# Designing a minibinder for a sulfur carrier protein

A phenylalanine on a strand near the target's C-terminus sits in the middle of this binding site, with other aromatic rings beside it and charged residues farther out. The target is the molybdopterin synthase sulfur carrier subunit from the Terrabacteria group.

Target sequence: MGLVRLYATLRPCADGEGAVEVPMSPGDKIAEVIRELVRRKPGLEGHILDDEGGLLPYVNVFLSGRDIRYLDGLQTPVDGESDISIFPPVAGG

The starting design, a 79-residue minibinder: NSKNYVSEKEARRIYREMMKLARRLFAETKDYQEAMRRFMKRMAKLDLDERLSDNQFLKVAYGGKKIAERLEKEYKAAQ

Predicted complex (target, then binder):
Amino acid sequence: MGLVRLYATLRPCADGEGAVEVPMSPGDKIAEVIRELVRRKPGLEGHILDDEGGLLPYVNVFLSGRDIRYLDGLQTPVDGESDISIFPPVAGG
Amino acid sequence: NSKNYVSEKEARRIYREMMKLARRLFAETKDYQEAMRRFMKRMAKLDLDERLSDNQFLKVAYGGKKIAERLEKEYKAAQ
């Protein structure tokens, strides 16, 4: 099990939870972890990934503090006990 | 749910202090990912304090990210 931290306006979308436990195994991709997160917290649908499975504009994802934009993006592998943080866009822009 | 958020003046002071931190962390590491890793640990503590509104918190987080991105770009251009 790993931990996905949700900030700001994402918390209400996850029943008010700021941290959600999600099963993950070494080699799982961030995209797979996020899809499982949304399955467990349906209120997150449309707030992290677009309809094609890509990351929404100005949503930022950090894997154990590392910005995935400078890794392999949504294809970045986790190590099974990783800590993932997701930030929504800033309001107004 | 109802929080006693800091005043706008105090929020601006926190913002400035966190921007100084972002600059210092990049100066110490010369690496975007390590600077951001350390910056985000500090952001997690700030979130736990619950003194900033969501919008103020996000402005701090993205302000620090923009600073680290700019400094890395400038650092790489100078190499």

That phenylalanine is the target's F87, and the binder faced it with its second and third helices. All structures and binding changes here were computed by a model, not measured. Each round began from the running best, initially the starting design.

## Round 1: A61F

The binder's A61, on helix 3, touched only the target's F87. Replacing it with phenylalanine made predicted affinity much higher. The new ring reached the target's N60 and F62 as well as F87, probably filling space that a methyl group had left empty. A61F was carried forward.

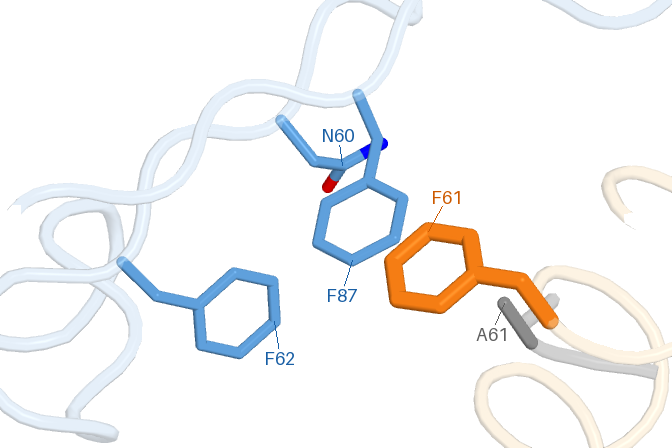
A61F beside target N60, F62 and F87, with the old side chain gray, the new one orange and target residues blue. Only one of the repeated predictions is pictured each time, with dashes for its possible hydrogen bonds; the text goes by what most predictions agree on, which may be fewer bonds.

## Round 2: D54M and K65W

On helix 3, the binder's D54 lay against target A8, while its K65 touched target N60 near the positive R69. With methionine and tryptophan in their places, predicted affinity was much lower. M54 met target T9 and W65 met target F62 and D67, but the binder's Y32 lost its hold on target D67 and Y70. The bulky tryptophan may have displaced it, though neither substitution was tested alone.

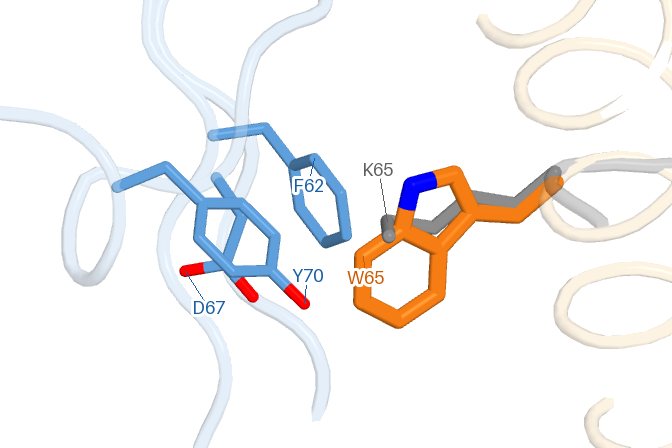
K65W with target F62, D67 and Y70, the old binder overlaid on the new pose.

## Round 3: F57W

Tryptophan replaced the binder's F57, which rested on target Y7 and F87. Predicted affinity came out lower. W57 kept both partners, but binder D47 lost contact with target Y7, and binder F61 with target N60. The larger ring may have disturbed the packing around it.

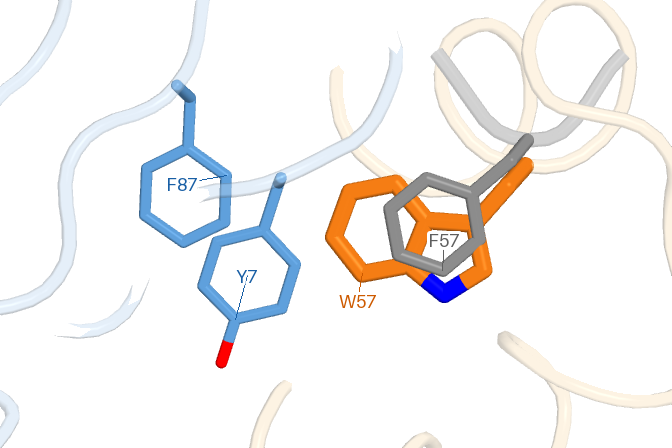
F57W beside target Y7 and F87.

## Round 4: F61S and K65H

Serine replaced the binder ring that spanned target N60, F62 and F87, and histidine replaced the lysine beside target N60. Predicted affinity was far lower, and the model could not place the binder reliably. Losing the ring is a plausible cause, although the histidine may have contributed.

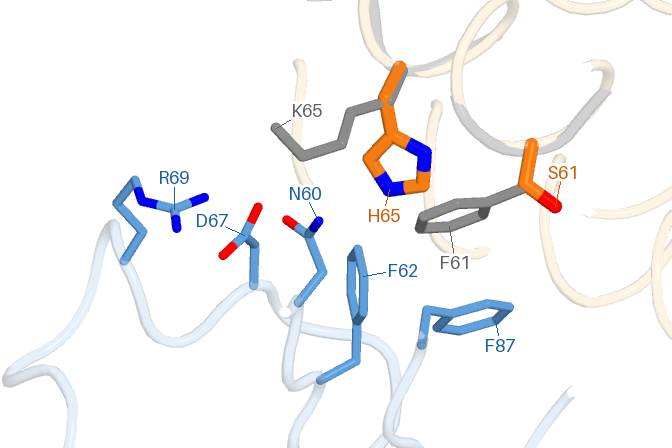
F61S and K65H laid onto the earlier pose, with target N60, F62, D67, R69 and F87.

## Round 5: D54L and F61V

This round put leucine at binder D54, next to target A8, and valine at F61, over target N60, F62 and F87. The pair gave much lower predicted affinity, with no dependable bound structure. Valine is hydrophobic but probably too short to stand in for the ring; its effect cannot be separated from the leucine's.

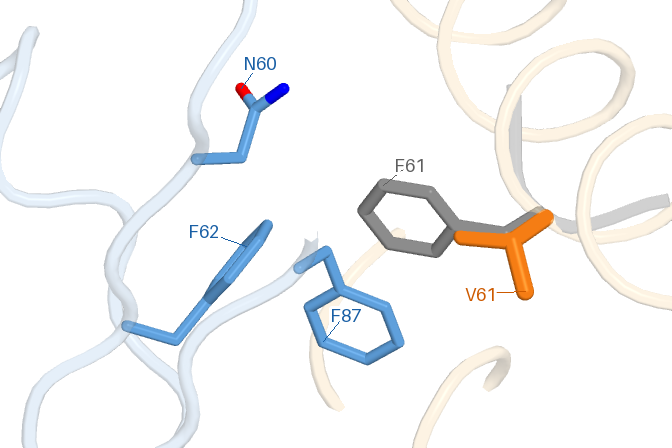
F61V laid onto the earlier pose, with target N60, F62 and F87.

## Round 6: F61Y

Tyrosine added just a hydroxyl to the binder ring lying against target N60, F62 and F87. Predicted affinity fell far below that of the running best. The binder's placement became uncertain, so no contacts explain the loss. The hydroxyl may have lacked room or a hydrogen-bond partner.

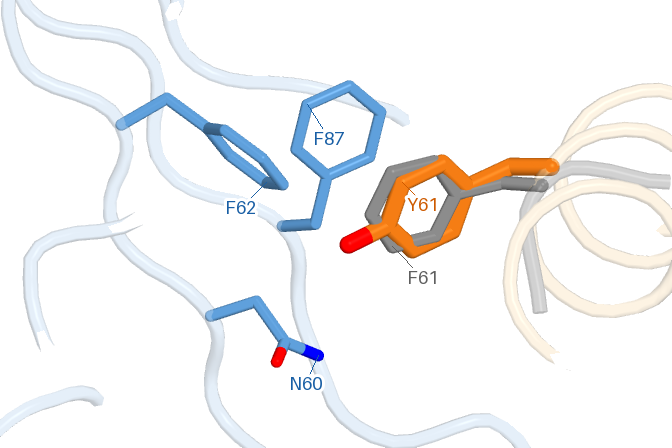
F61Y with target N60, F62 and F87.

## Round 7: R37L and A44L

Two leucines went into binder helix 2, where R37 touched target G65 and A44 had no consistent partner. Predicted affinity was essentially unchanged. L37 met target S64 and G65, and L44 reached target Y7, while binder Y62 stopped packing against target P88. The added hydrophobic contact brought no apparent net benefit, and neither substitution was kept.

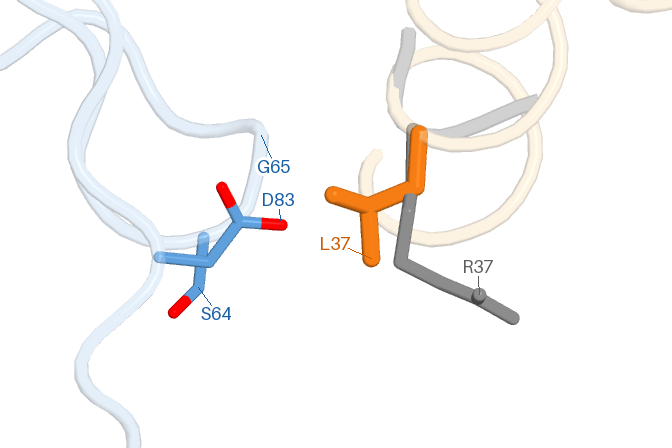
R37L with target S64, G65 and D83, the old binder overlaid on the new pose.

## Round 8: M36V

The binder's M36, on helix 2, leaned on target F62. Shortening it to valine left predicted affinity about level. V36 still reached F62, suggesting that a smaller hydrophobic group could do the same job. The running best kept its methionine.

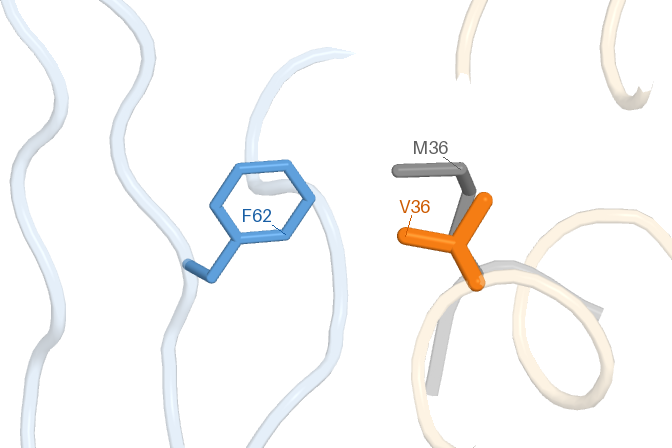
M36V beside target F62.

## Round 9: L58R

Arginine replaced the binder's L58, which nestled among the target loop residues A8, P88 and V90. The result was much lower predicted affinity and no trustworthy pose. A long, charged side chain probably suited this nonpolar patch poorly.

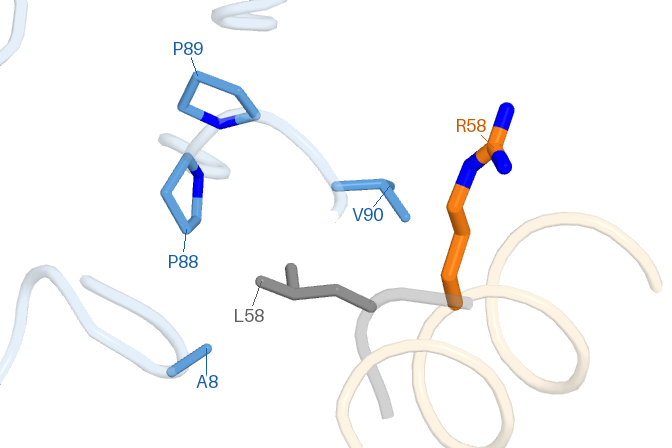
L58R with target A8, P88, P89 and V90.

## Round 10: F61L

The binder's F61, in contact with target N60, F62 and F87, became leucine. Predicted affinity was sharply lower. L61 retained only F87, and gains elsewhere, including a salt bridge from binder D54 to target R11, did not compensate. The position seemed to need phenylalanine's reach and flat shape as well as its hydrophobicity.

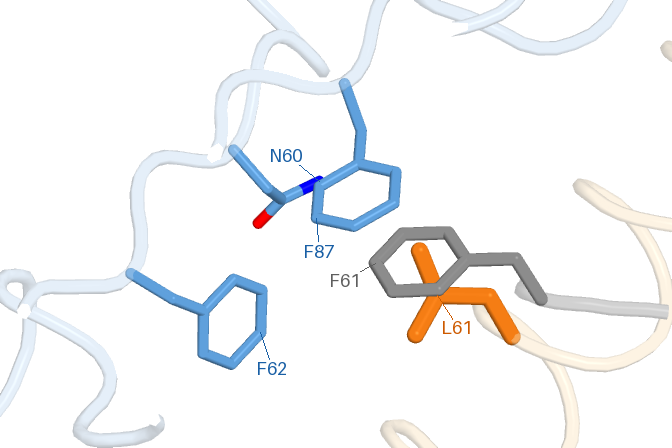
F61L with target N60, F62 and F87.

## Round 11: L58K

Lysine was next to replace the binder leucine that touched target A8, P88 and V90. It made predicted affinity far lower. K58 hydrogen-bonded to the P88 backbone and still met V90, but lost A8, while binder Y32 and Q33 lost their hydrogen bonds to target D67. Together with the arginine result, this suggests that a positive side chain is a poor exchange for nonpolar packing here.

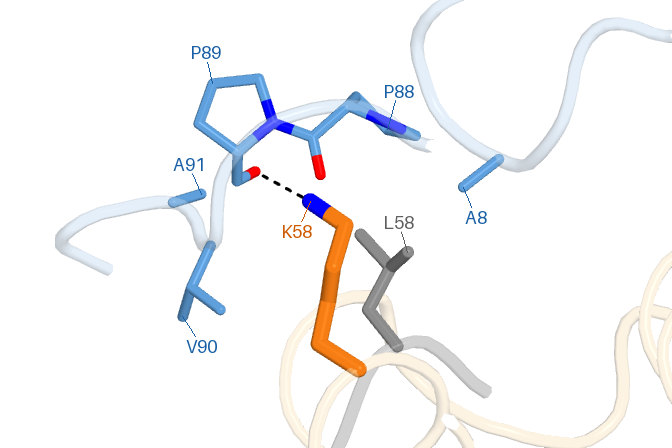
L58K with target A8, P88, P89, V90 and A91.

## Round 12: D54M and Y62S

Methionine replaced binder D54, beside target A8, and serine replaced binder Y62. That tyrosine had hydrogen-bonded to target N60 and the backbones of Y58 and P88, while lying along P88, P89 and V90. Predicted affinity ended up much lower. M54 still touched A8, but S62 found no lasting contact, the binder shifted, and its Y32 left target D67 and Y70. Removing the tyrosine is the likelier cause, though it was not tested alone.

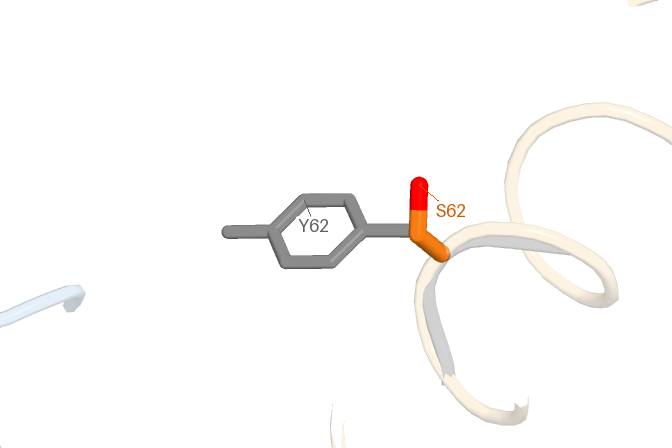
Y62S, with the old binder overlaid on the new pose.

## Round 13: M40S and E69D

The binder's M40, on helix 2, covered target F62 and F87, whereas its E69, on helix 3, only grazed target Y70. Shortening both gave far lower predicted affinity, and the model settled on no clear complex. Lost hydrophobic cover over the two rings could explain this, but E69D may share the blame.

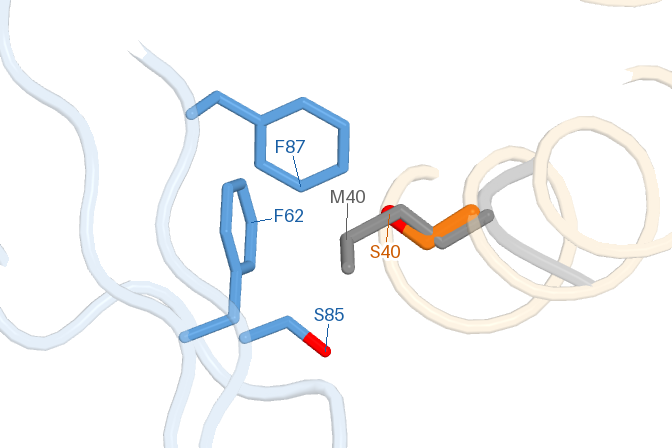
M40S laid onto the earlier pose, with target F62, S85 and F87.

## Round 14: A44K

Lysine replaced the binder's A44, which had no regular contact with the target. Predicted affinity was higher, and A44K joined A61F in the running best. K44 sat near target R5, a pairing of like charges that does not explain the gain. Rearrangements may have mattered more: binder D49 met target Y7 and binder M40 reached target G65, while binder D47 let go of target Y7 and R11.

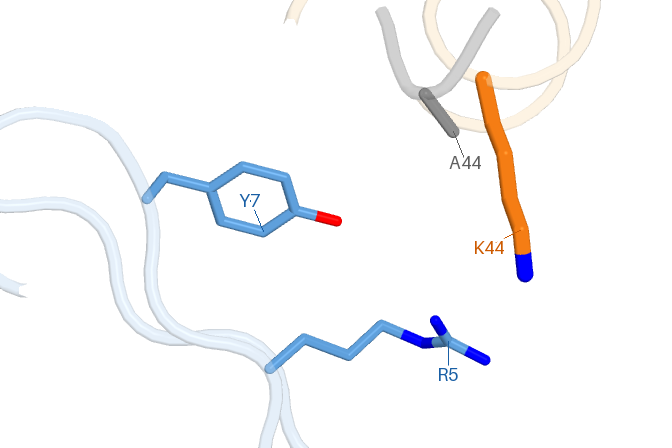
A44K with target R5 and Y7.

## Round 15: K44E and D49P

Glutamate replaced the binder's new lysine near target R5. Proline replaced the binder loop residue D49, which touched target Y7 and formed a salt bridge with R11. Together they moved predicted affinity higher, and both were carried forward. E44 hydrogen-bonded to Y7 and lay against it, while P49 kept the Y7 contact without the salt bridge. The new hydrogen bond, relief of charge repulsion or a stiffer loop could each have helped.

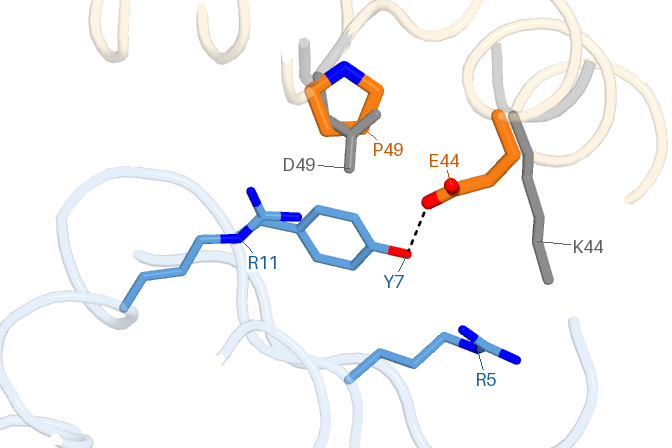
K44E and D49P with target R5, Y7 and R11.

## Round 16: F61E and K65R

Glutamate took the place of the binder ring on target N60, F62 and F87, and arginine replaced binder K65, now hydrogen-bonded to N60. Predicted affinity was much lower. R65 preserved the lysine's contacts, but E61 touched only F87. That points toward the cost of trading a ring for a charge on an aromatic surface, without isolating it.

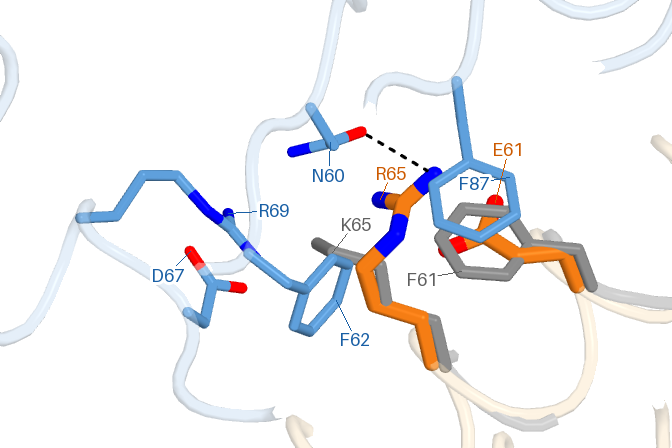
F61E and K65R with target N60, F62, D67, R69 and F87.

## Round 17: F61G

Glycine removed the binder side chain bridging target N60, F62 and F87 altogether. Far lower predicted affinity followed. G61 made no persistent contact with the target, probably leaving a cavity, and glycine may also have loosened helix 3.

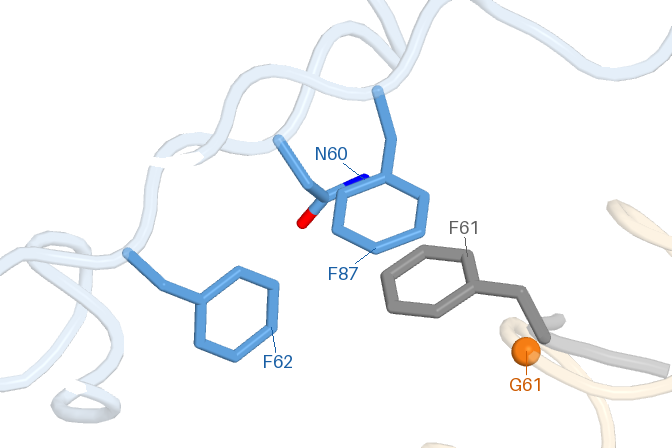
F61G with target N60, F62 and F87.

## Round 18: D54S

The binder's D54, by now touching target A8 and T9, became serine. Predicted affinity hardly moved. S54 kept only A8, suggesting that neither the negative charge nor the T9 contact mattered much. The substitution was not kept.

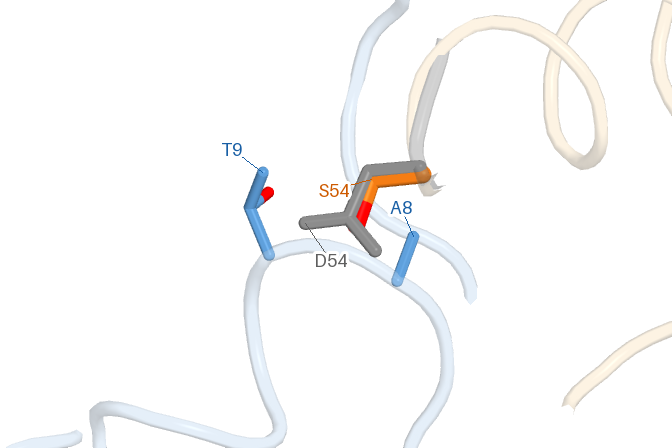
D54S beside target A8 and T9.

## The final design

The best design came from round 15. It differed from the start by A44E, D49P and A61F, and had much higher predicted affinity and a confidently modelled interface.

Final sequence: NSKNYVSEKEARRIYREMMKLARRLFAETKDYQEAMRRFMKRMEKLDLPERLSDNQFLKVFYGGKKIAERLEKEYKAAQ

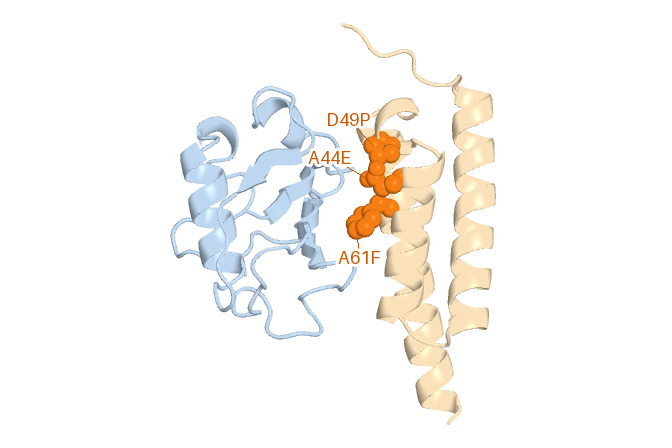
The whole final complex, with the target pale blue, the binder pale orange and side chains that differ from the start as orange spheres.

## What this target wants from a binder

Above all, the predictions favor phenylalanine at binder position 61, spanning target N60, F62 and F87. Alanine, glycine, leucine and even tyrosine each gave much lower predicted affinity. Around it, they favor phenylalanine over tryptophan at 57, and leucine over a positive residue at 58, facing target A8, P88 and V90.

The binder's M40, covering the target's two phenylalanines, and its Y62, bonding to the target backbone, also look worth preserving, although that evidence comes from paired substitutions. So does the hydrogen bond from binder Y32 to target D67, which vanished in several designs with much lower predicted affinity.

The edges allow more freedom. Binder position 36 tolerated valine and 54 tolerated serine, while E44 and P49 together were favored beside target Y7. The predictions favor making changes at these margins, and avoiding charges, cavities or oversized rings in the hydrophobic center.